The target was the META domain-containing protein from Aestuariicella.

Target sequence: MARQIIPTTCLLALVLGGGCTMKDDAQSAQTLSGVWHVDYIEGRGVIDNSPAHYQFHADNQLSGHATCNQFSGAYSVEQGEITIGELATTRKMCPPALMEQEQRLLEALKRVKRWKTDNGLMYLFDANGAELFRGGPWNK

Starting nanobody, numbered sequentially along its chain: QVQLQESGGGLVQAGGSLRLSCAASGSVISLGDTTWYRQAPGKQREWVATMTDDGQTLYASSVEGRFTLSRDNAKNTVYLQMNSLKPEDTAVYYCNLWIGRDFYWGQGTQVTVSS

The predicted pose of the binder on its target:
């Protein structure tokens, strides 16, 4: 009475399945890197000659120009989601149109949770998938 | 017609100091905000520090406490004092300056920090 069936098939499946999980996401942390113009804030175009831009640094620092003032802060990425910490800003006063755009930018920035790149453009989204920012590379 | 010229770069040993200058010339009425960026070989240009026209400063976390901005409005010049330099500070340093509603870039100055 020999009842030794070796289910080596499970081990063989593990050998064959050595690549069961594949990373094919455009959402890797490396696609977040770069310096990006802000061309649109919540679907509205920015003012002419807007200096607004941002950069997510490899050392978990976010920096940028909010139209009038510089800002910086910490960020993290977990499971494809960005969490932006408190932002330090300079406190220069600019003409009302620049201050209005800056306020919209900083308020929207606090809500950023996701991103994608498409055709060389960066898109940032809130938790519900609404577009917060859109812009191209800042290569100046 | 404004031109920016960075200077003060060079080769320095780790732990050493350099002072970079960004001098504006041409039709300059007053300095606005000044920002320093740097670019190491094979890396993106990264923000280093900003001084506003009213003297507020922000620094990247990698340089805070080691780098200090100052300016001389009479000479239309902004300075970056770099202390306790590390090999990872090796880069071409660029200044960006607002004058009126326009902004201008310098040509860059090389900083090399040897270990």
């Amino acid at each position: 009475m020999a009842r030794q069936i070796i289910p080596t098939t499970c081990l063989l499946a593990l050998v064959l399945g050595g690549g069961c999980t594949m990373k094919d996401d455009a959402q890797s942390a490396q696609t977040l890197s770069g310096v990006w113009h802000v061309d649109y804030i919540e679907g509205r175009g920015v003012i002419d000659n807007s200096p607004a831009h941002y950069q997510f640094h490899a050392d978990n620092q976010l920096s940028g120009h909010a139209t009038c003032n510089q800002f910086s802060g910490a960020y993290s990425v977990e499971q494809g989601e960005i969490t932006i910490g408190e932002l330090a800003t300079t406190r220069k006063m600019c003409p009302p149109a620049l201050m209005e755009q800056e306020q919209r930018l900083l308020e929207a920035l606090k809500r950023v949770k996701r991103w994608k790149t498409d055709n060389g453009l960066m898109y940032l989204f809130d938790a519900n998938g609404a577009e917060l920012f859109r812009g191209g590379p800042w290569n100046k | 017609q404004v031109q920016l010229q960075e200077s003060g770069g060079g080769l320095v040993q780790a732990g050493g100091s350099l002072r970079l200058s960004c001098a504006a010339s041409g039709s300059v009425i007053s300095l606005g905000d000044t920002t320093w960026y740097r670019q190491a070989p094979g890396k993106q240009r990264e923000w280093v520090a900003t001084m506003t026209d009213d003297g507020q400063t922000l620094y990247a976390s990698s340089v805070e406490g080691r780098f200090t901005l100052s300016r001389d409005n009479a000479k239309n010049t902004v300075y970056l004092q770099m202390n306790s330099l590390k090999p990872e500070d090796t880069a071409v340093y660029y200044c960006n300056l607002w004058i009126g509603r326009d902004f201008y870039w310098g040509q860059g100055t090389q900083v090399t920090v040897s270990s």

Every structure and effect described here came from computer prediction, and none was confirmed by experiment.

We began with T35R in the nanobody's CDR1, where Thr35 only grazed the target's Gln70. Predicted affinity decreased, and the model could not place the variant reliably. A long, charged arginine may have been hard to accommodate there.

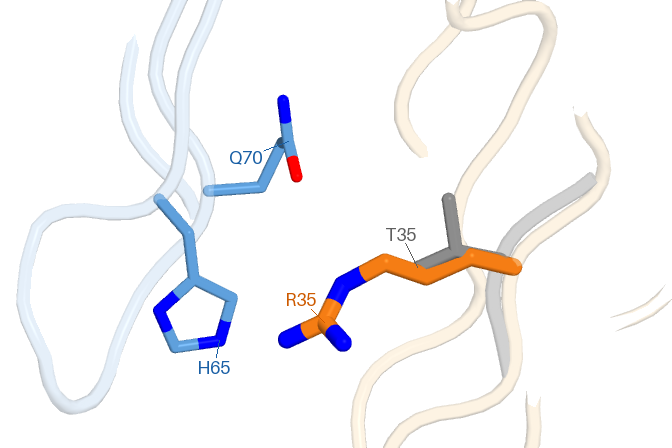
T35R is overlaid on the parent pose near target His65 and Gln70, with the old side chain gray, the new one orange and target residues blue. Throughout, dashed lines are the polar contacts of just the one model drawn; the text counts only contacts that most of the models share.

Round two tried L58H in CDR2. The binder's Leu58 lay against the target's Gln70, Phe71, Ala88 and Thr90. The replacement was predicted to be harmful and left the binding arrangement uncertain. A flat, polar ring probably suited this patch less well than leucine.

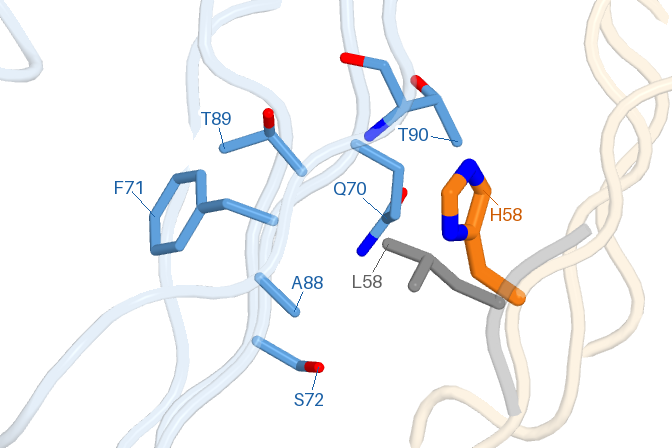
L58H is overlaid on the parent pose beside target Gln70, Phe71, Ala88 and Thr90.

Round three combined L58H with T50G and T52L, also in CDR2. Besides Leu58's patch, this involved Thr50, which touched and hydrogen-bonded to target Gln70, and Thr52, which rested on target Thr90 and Lys92. Predicted affinity was lower, with no dependable pose. L58H had been unfavorable alone, so we learned little about its companions.

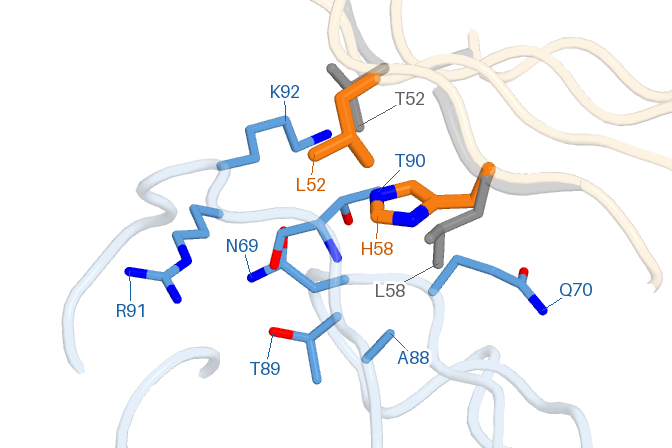
L58H and T52L are overlaid on the parent pose near target Gln70, Thr90 and Lys92.

Next came L58N, at the same leucine beside target Phe71 and Ala88. It was predicted to weaken binding, and no convincing complex emerged. Asparagine is close to leucine in size but polar, so together with histidine it suggested a need for nonpolar contact.

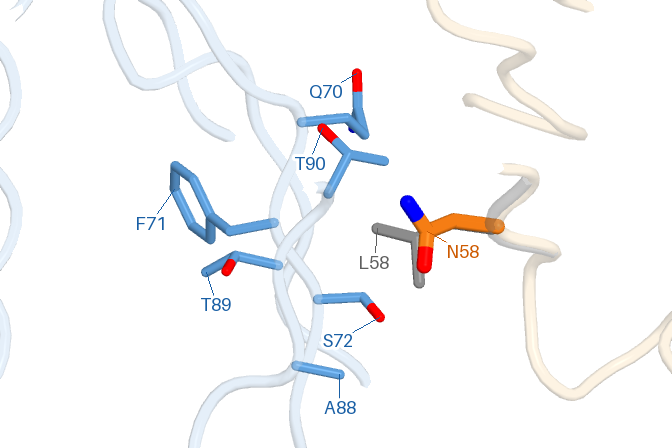
L58N is overlaid on the parent pose beside target Gln70, Phe71, Ala88 and Thr90.

Round five joined T50K with W98I and R101V in CDR3. In the binder, Thr50 had bonded to target Gln70, Trp98 had leaned on target Pro51, and Arg101 had brushed the target's Leu98. Predicted affinity decreased. With an uncertain pose and simultaneous replacements, we could not assign the cause.

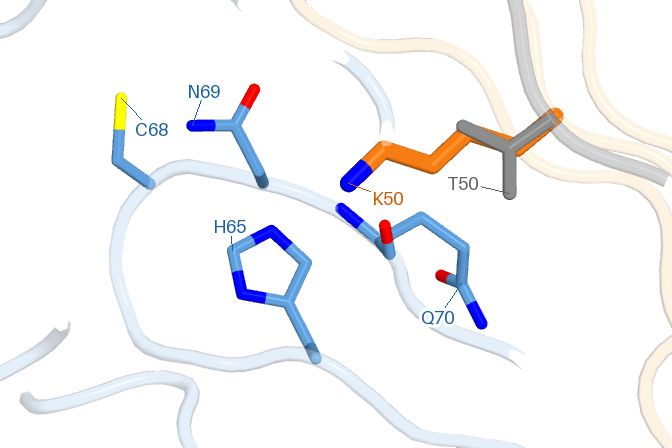
T50K is overlaid on the parent pose near target His65 and Gln70.

Round six tested D33N in CDR1, where Asp33 formed a salt bridge with target Lys92. Predicted affinity was lower, and the placement became unreliable. Asparagine keeps roughly the shape of aspartate without its charge, so the attraction to lysine probably mattered.

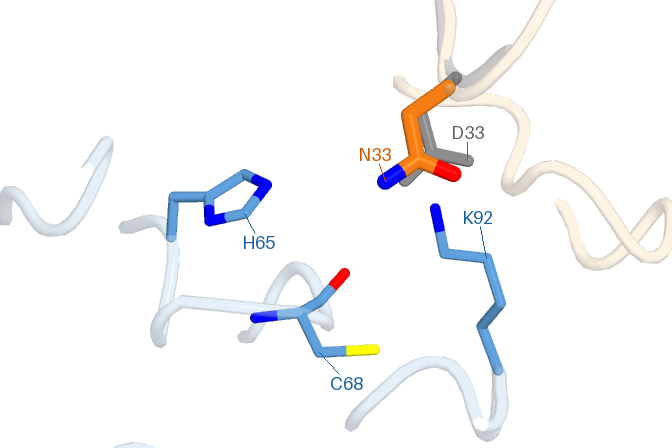
D33N is overlaid on the parent pose near target His65, Cys68 and Lys92.

Round seven brought together D33G, Q56R and L58H. These replaced the binder's partner for target Lys92, the leucine beside target Phe71, and CDR2's Gln56, which touched target Thr90 and Arg91 and hydrogen-bonded to the latter's backbone. The combination was predicted to be harmful and gave no trustworthy pose. Losing the acid or leucine, or adding positive charge near Arg91, could each have contributed.

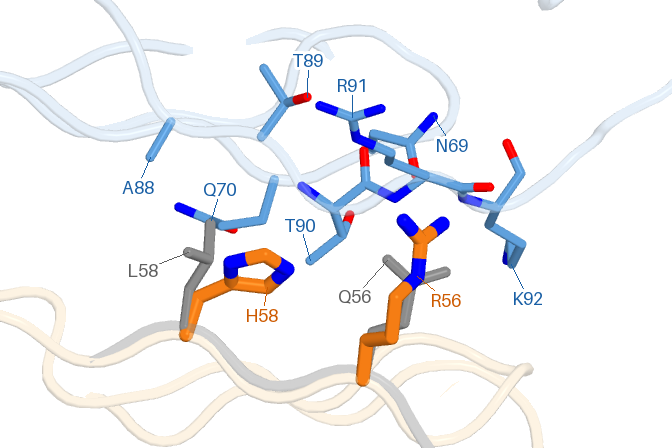
L58H and Q56R are overlaid on the parent pose near target Gln70, Thr90, Arg91 and Lys92.

In round eight, T52Y changed the binder threonine resting on target Thr90 and Lys92. Predicted affinity decreased, and the contacts could not be read with confidence. The aromatic ring may have been too bulky.

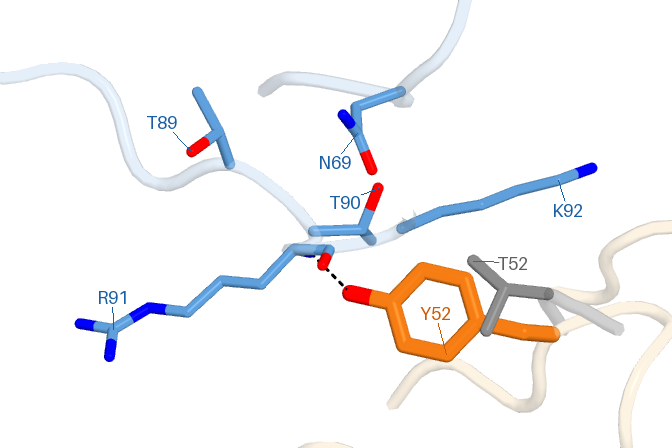
T52Y is shown with the target loop from Thr89 to Lys92.

Round nine tried T52S at that same contact with target Thr90 and Lys92. This was predicted to weaken binding, again without a settled pose. Serine lacks only threonine's methyl group, so the position seemed to need a close fit, neither larger nor smaller. Our parent sequence was still the starting one.

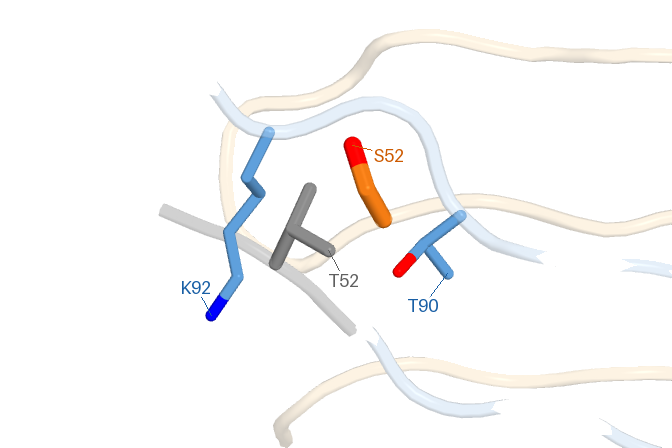
T52S is shown beside target Thr90 and Lys92.

Round ten made W98L, at the CDR3 tryptophan lying against target Pro51. Predicted affinity increased greatly, and this became the parent sequence. The new leucine met target His65, while the binder's Arg101 reached target Asn49 and its Phe103 reached target His53. Some contacts disappeared, including Thr50's hydrogen bond to target Gln70. Removing the bulky ring plausibly let CDR3 settle against the surface.

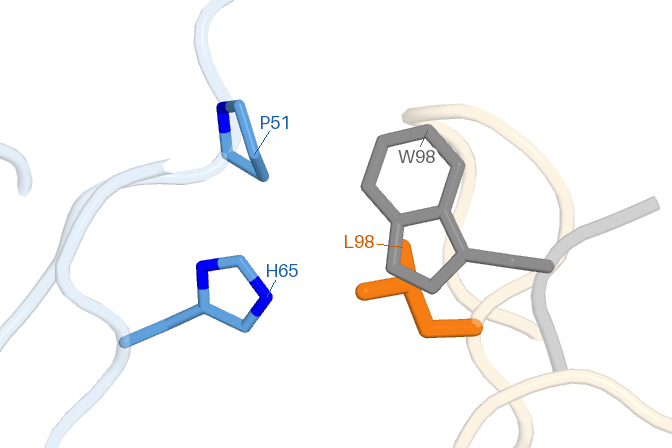
W98L is shown with target Pro51 and His65.

Round eleven tested T50S, where the binder's Thr50 now simply rested against target Gln70. Predicted affinity was lower, and we kept the parent. Serine preserved the contact and even added a hydrogen bond to Gln70, so the lost methyl group was perhaps worth more than that bond.

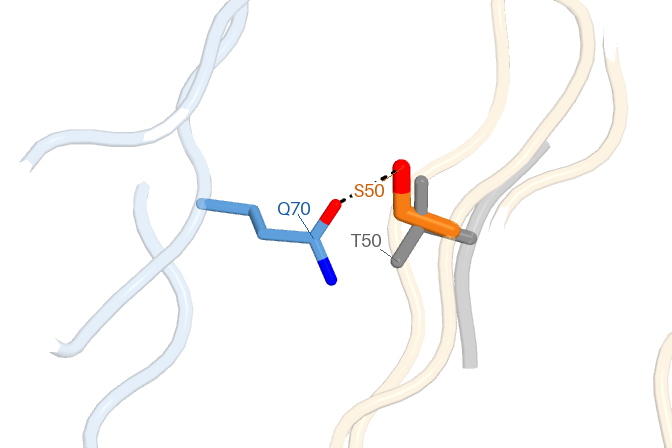
T50S is shown beside target Gln70.

In round twelve, L98T replaced the binder leucine touching target His65. This was predicted to be harmless, with about the same result, and the parent stayed. Threonine made no lasting target contact. Elsewhere, the binder's Trp47 regained target Gln70, while its Phe103 lost target His53. This suggested that round ten owed more to removing tryptophan than to touching His65.

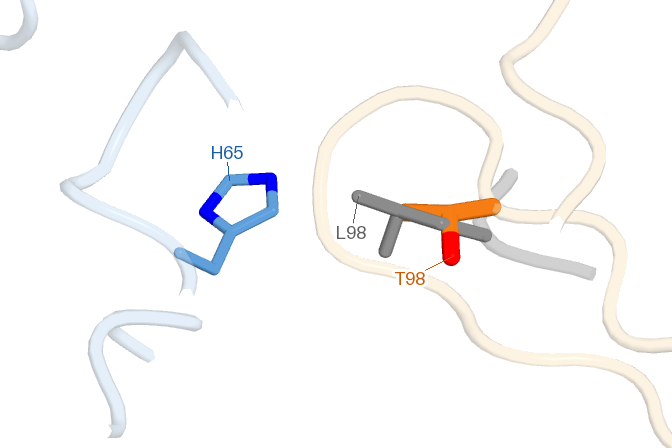
L98T is shown near target His65.

Round thirteen tried T50V at the binder threonine against target Gln70. The replacement was predicted to be helpful and entered the parent sequence. Valine kept the contact, and the binder's Arg101 gained hydrogen bonds to target His37 and the backbone of target Ser50, although the salt bridge to target Lys92 was among the losses. Valine shares threonine's branched shape, which serine lacks, so filling the space seemed more important than offering a hydroxyl.

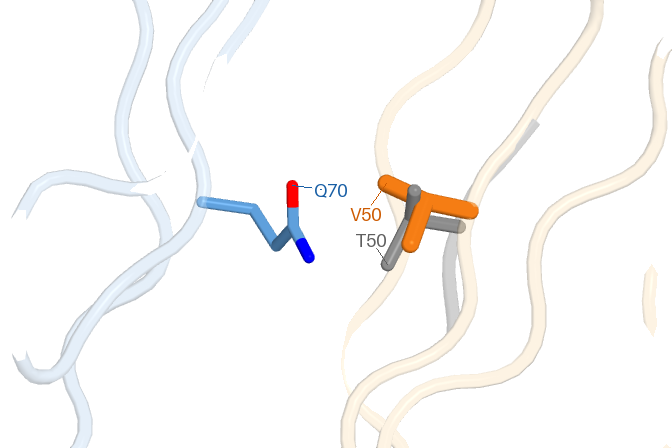
T50V is shown beside target Gln70.

Round fourteen combined L31K, V50T and R101L. The binder's Leu31, in CDR1, had no persistent target contact, and Val50 touched target Gln70. Arg101 lay against target Asn49 and bonded to target His37 and Ser50. Predicted affinity increased, and all three were carried forward.

Lys31 also made no stable contact, and Thr50 still met Gln70. Leu101, however, nestled among the target's Ile47, Asn49, Pro51 and Leu98, and its backbone hydrogen-bonded to Asn49. The binder's Asp33 recovered its salt bridge while giving up hydrogen bonds to target His65 and Gln70. The largely nonpolar patch around Leu101 offered a likely explanation, though this round alone could not separate the replacements.

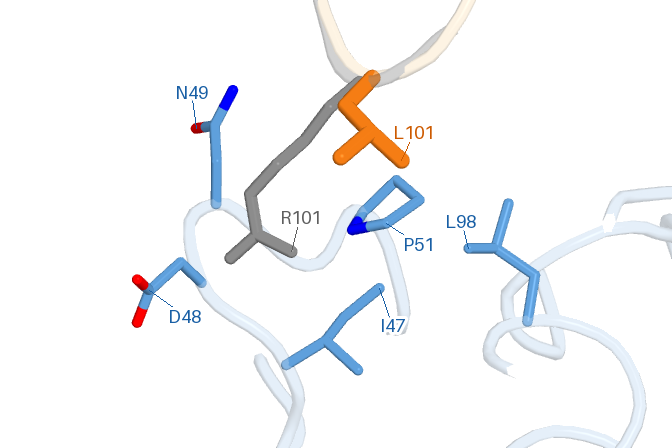
R101L is shown among target Ile47, Asn49, Pro51 and Leu98, with the old binder overlaid on the new pose.

Round fifteen made L101R alone, at the leucine surrounded by target Ile47, Asn49, Pro51 and Leu98. Predicted affinity was much lower, so the parent stood. Arginine retained only its contact with Asn49, and the binder's Tyr37 lost a hydrogen bond to target His53. This isolated leucine's value, probably as a hydrophobic anchor where a charged side chain fitted poorly.

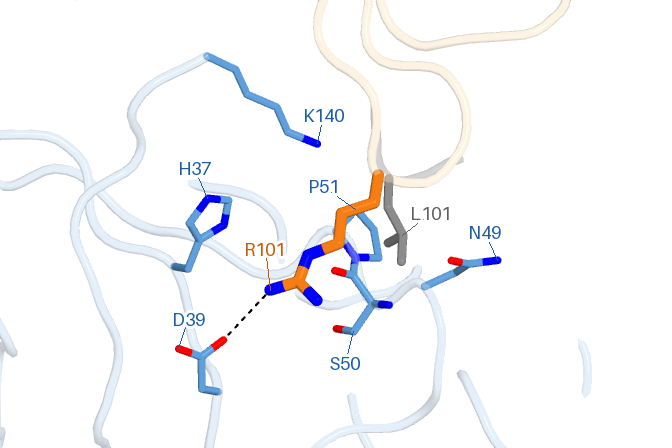
L101R is shown near target His37, Asn49 and Pro51, with the old binder overlaid on the new pose.

The best design was therefore the one from round fourteen, differing from the start by L31K, W98L and R101L. Its predicted affinity was far higher, and its interface was modelled with confidence.

Final sequence: QVQLQESGGGLVQAGGSLRLSCAASGSVISKGDTTWYRQAPGKQREWVATMTDDGQTLYASSVEGRFTLSRDNAKNTVYLQMNSLKPEDTAVYYCNLLIGLDFYWGQGTQVTVSS

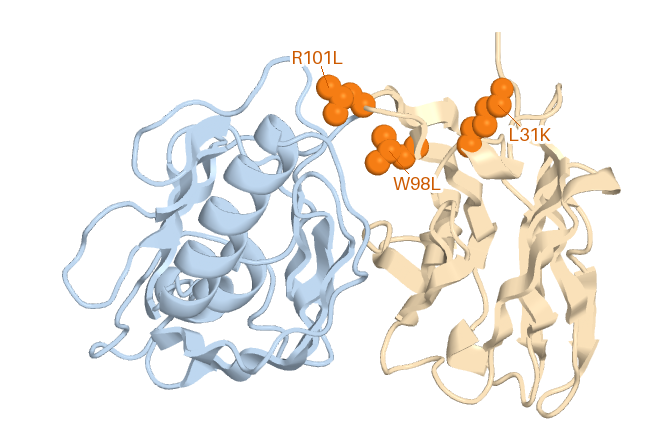
The final complex shows the target in pale blue, the binder in pale orange and the changed side chains as orange spheres.

So what did this target want from a binder? In CDR3, the predictions favored leucine at 101, against the target's Ile47, Pro51 and Leu98, and a modest side chain, leucine or threonine, at 98. In CDR2 they favored nonpolar Leu58 beside target Phe71, a closely fitting Thr52, and branched threonine or valine at 50. In CDR1 they favored acidic Asp33 facing target Lys92, while Lys31 was never tested alone.

The binder's framework also carried the modelled interface, with Tyr37 and Trp105 against target Trp138, and Trp47 against target Ser63, Gln70 and Ser72, although none was varied. The choices the predictions argued against were tryptophan at binder position 98, arginine at 35 or 101, polar residues at 58, a neutral amide at 33, tyrosine at 52, and trimming 50 or 52 to serine.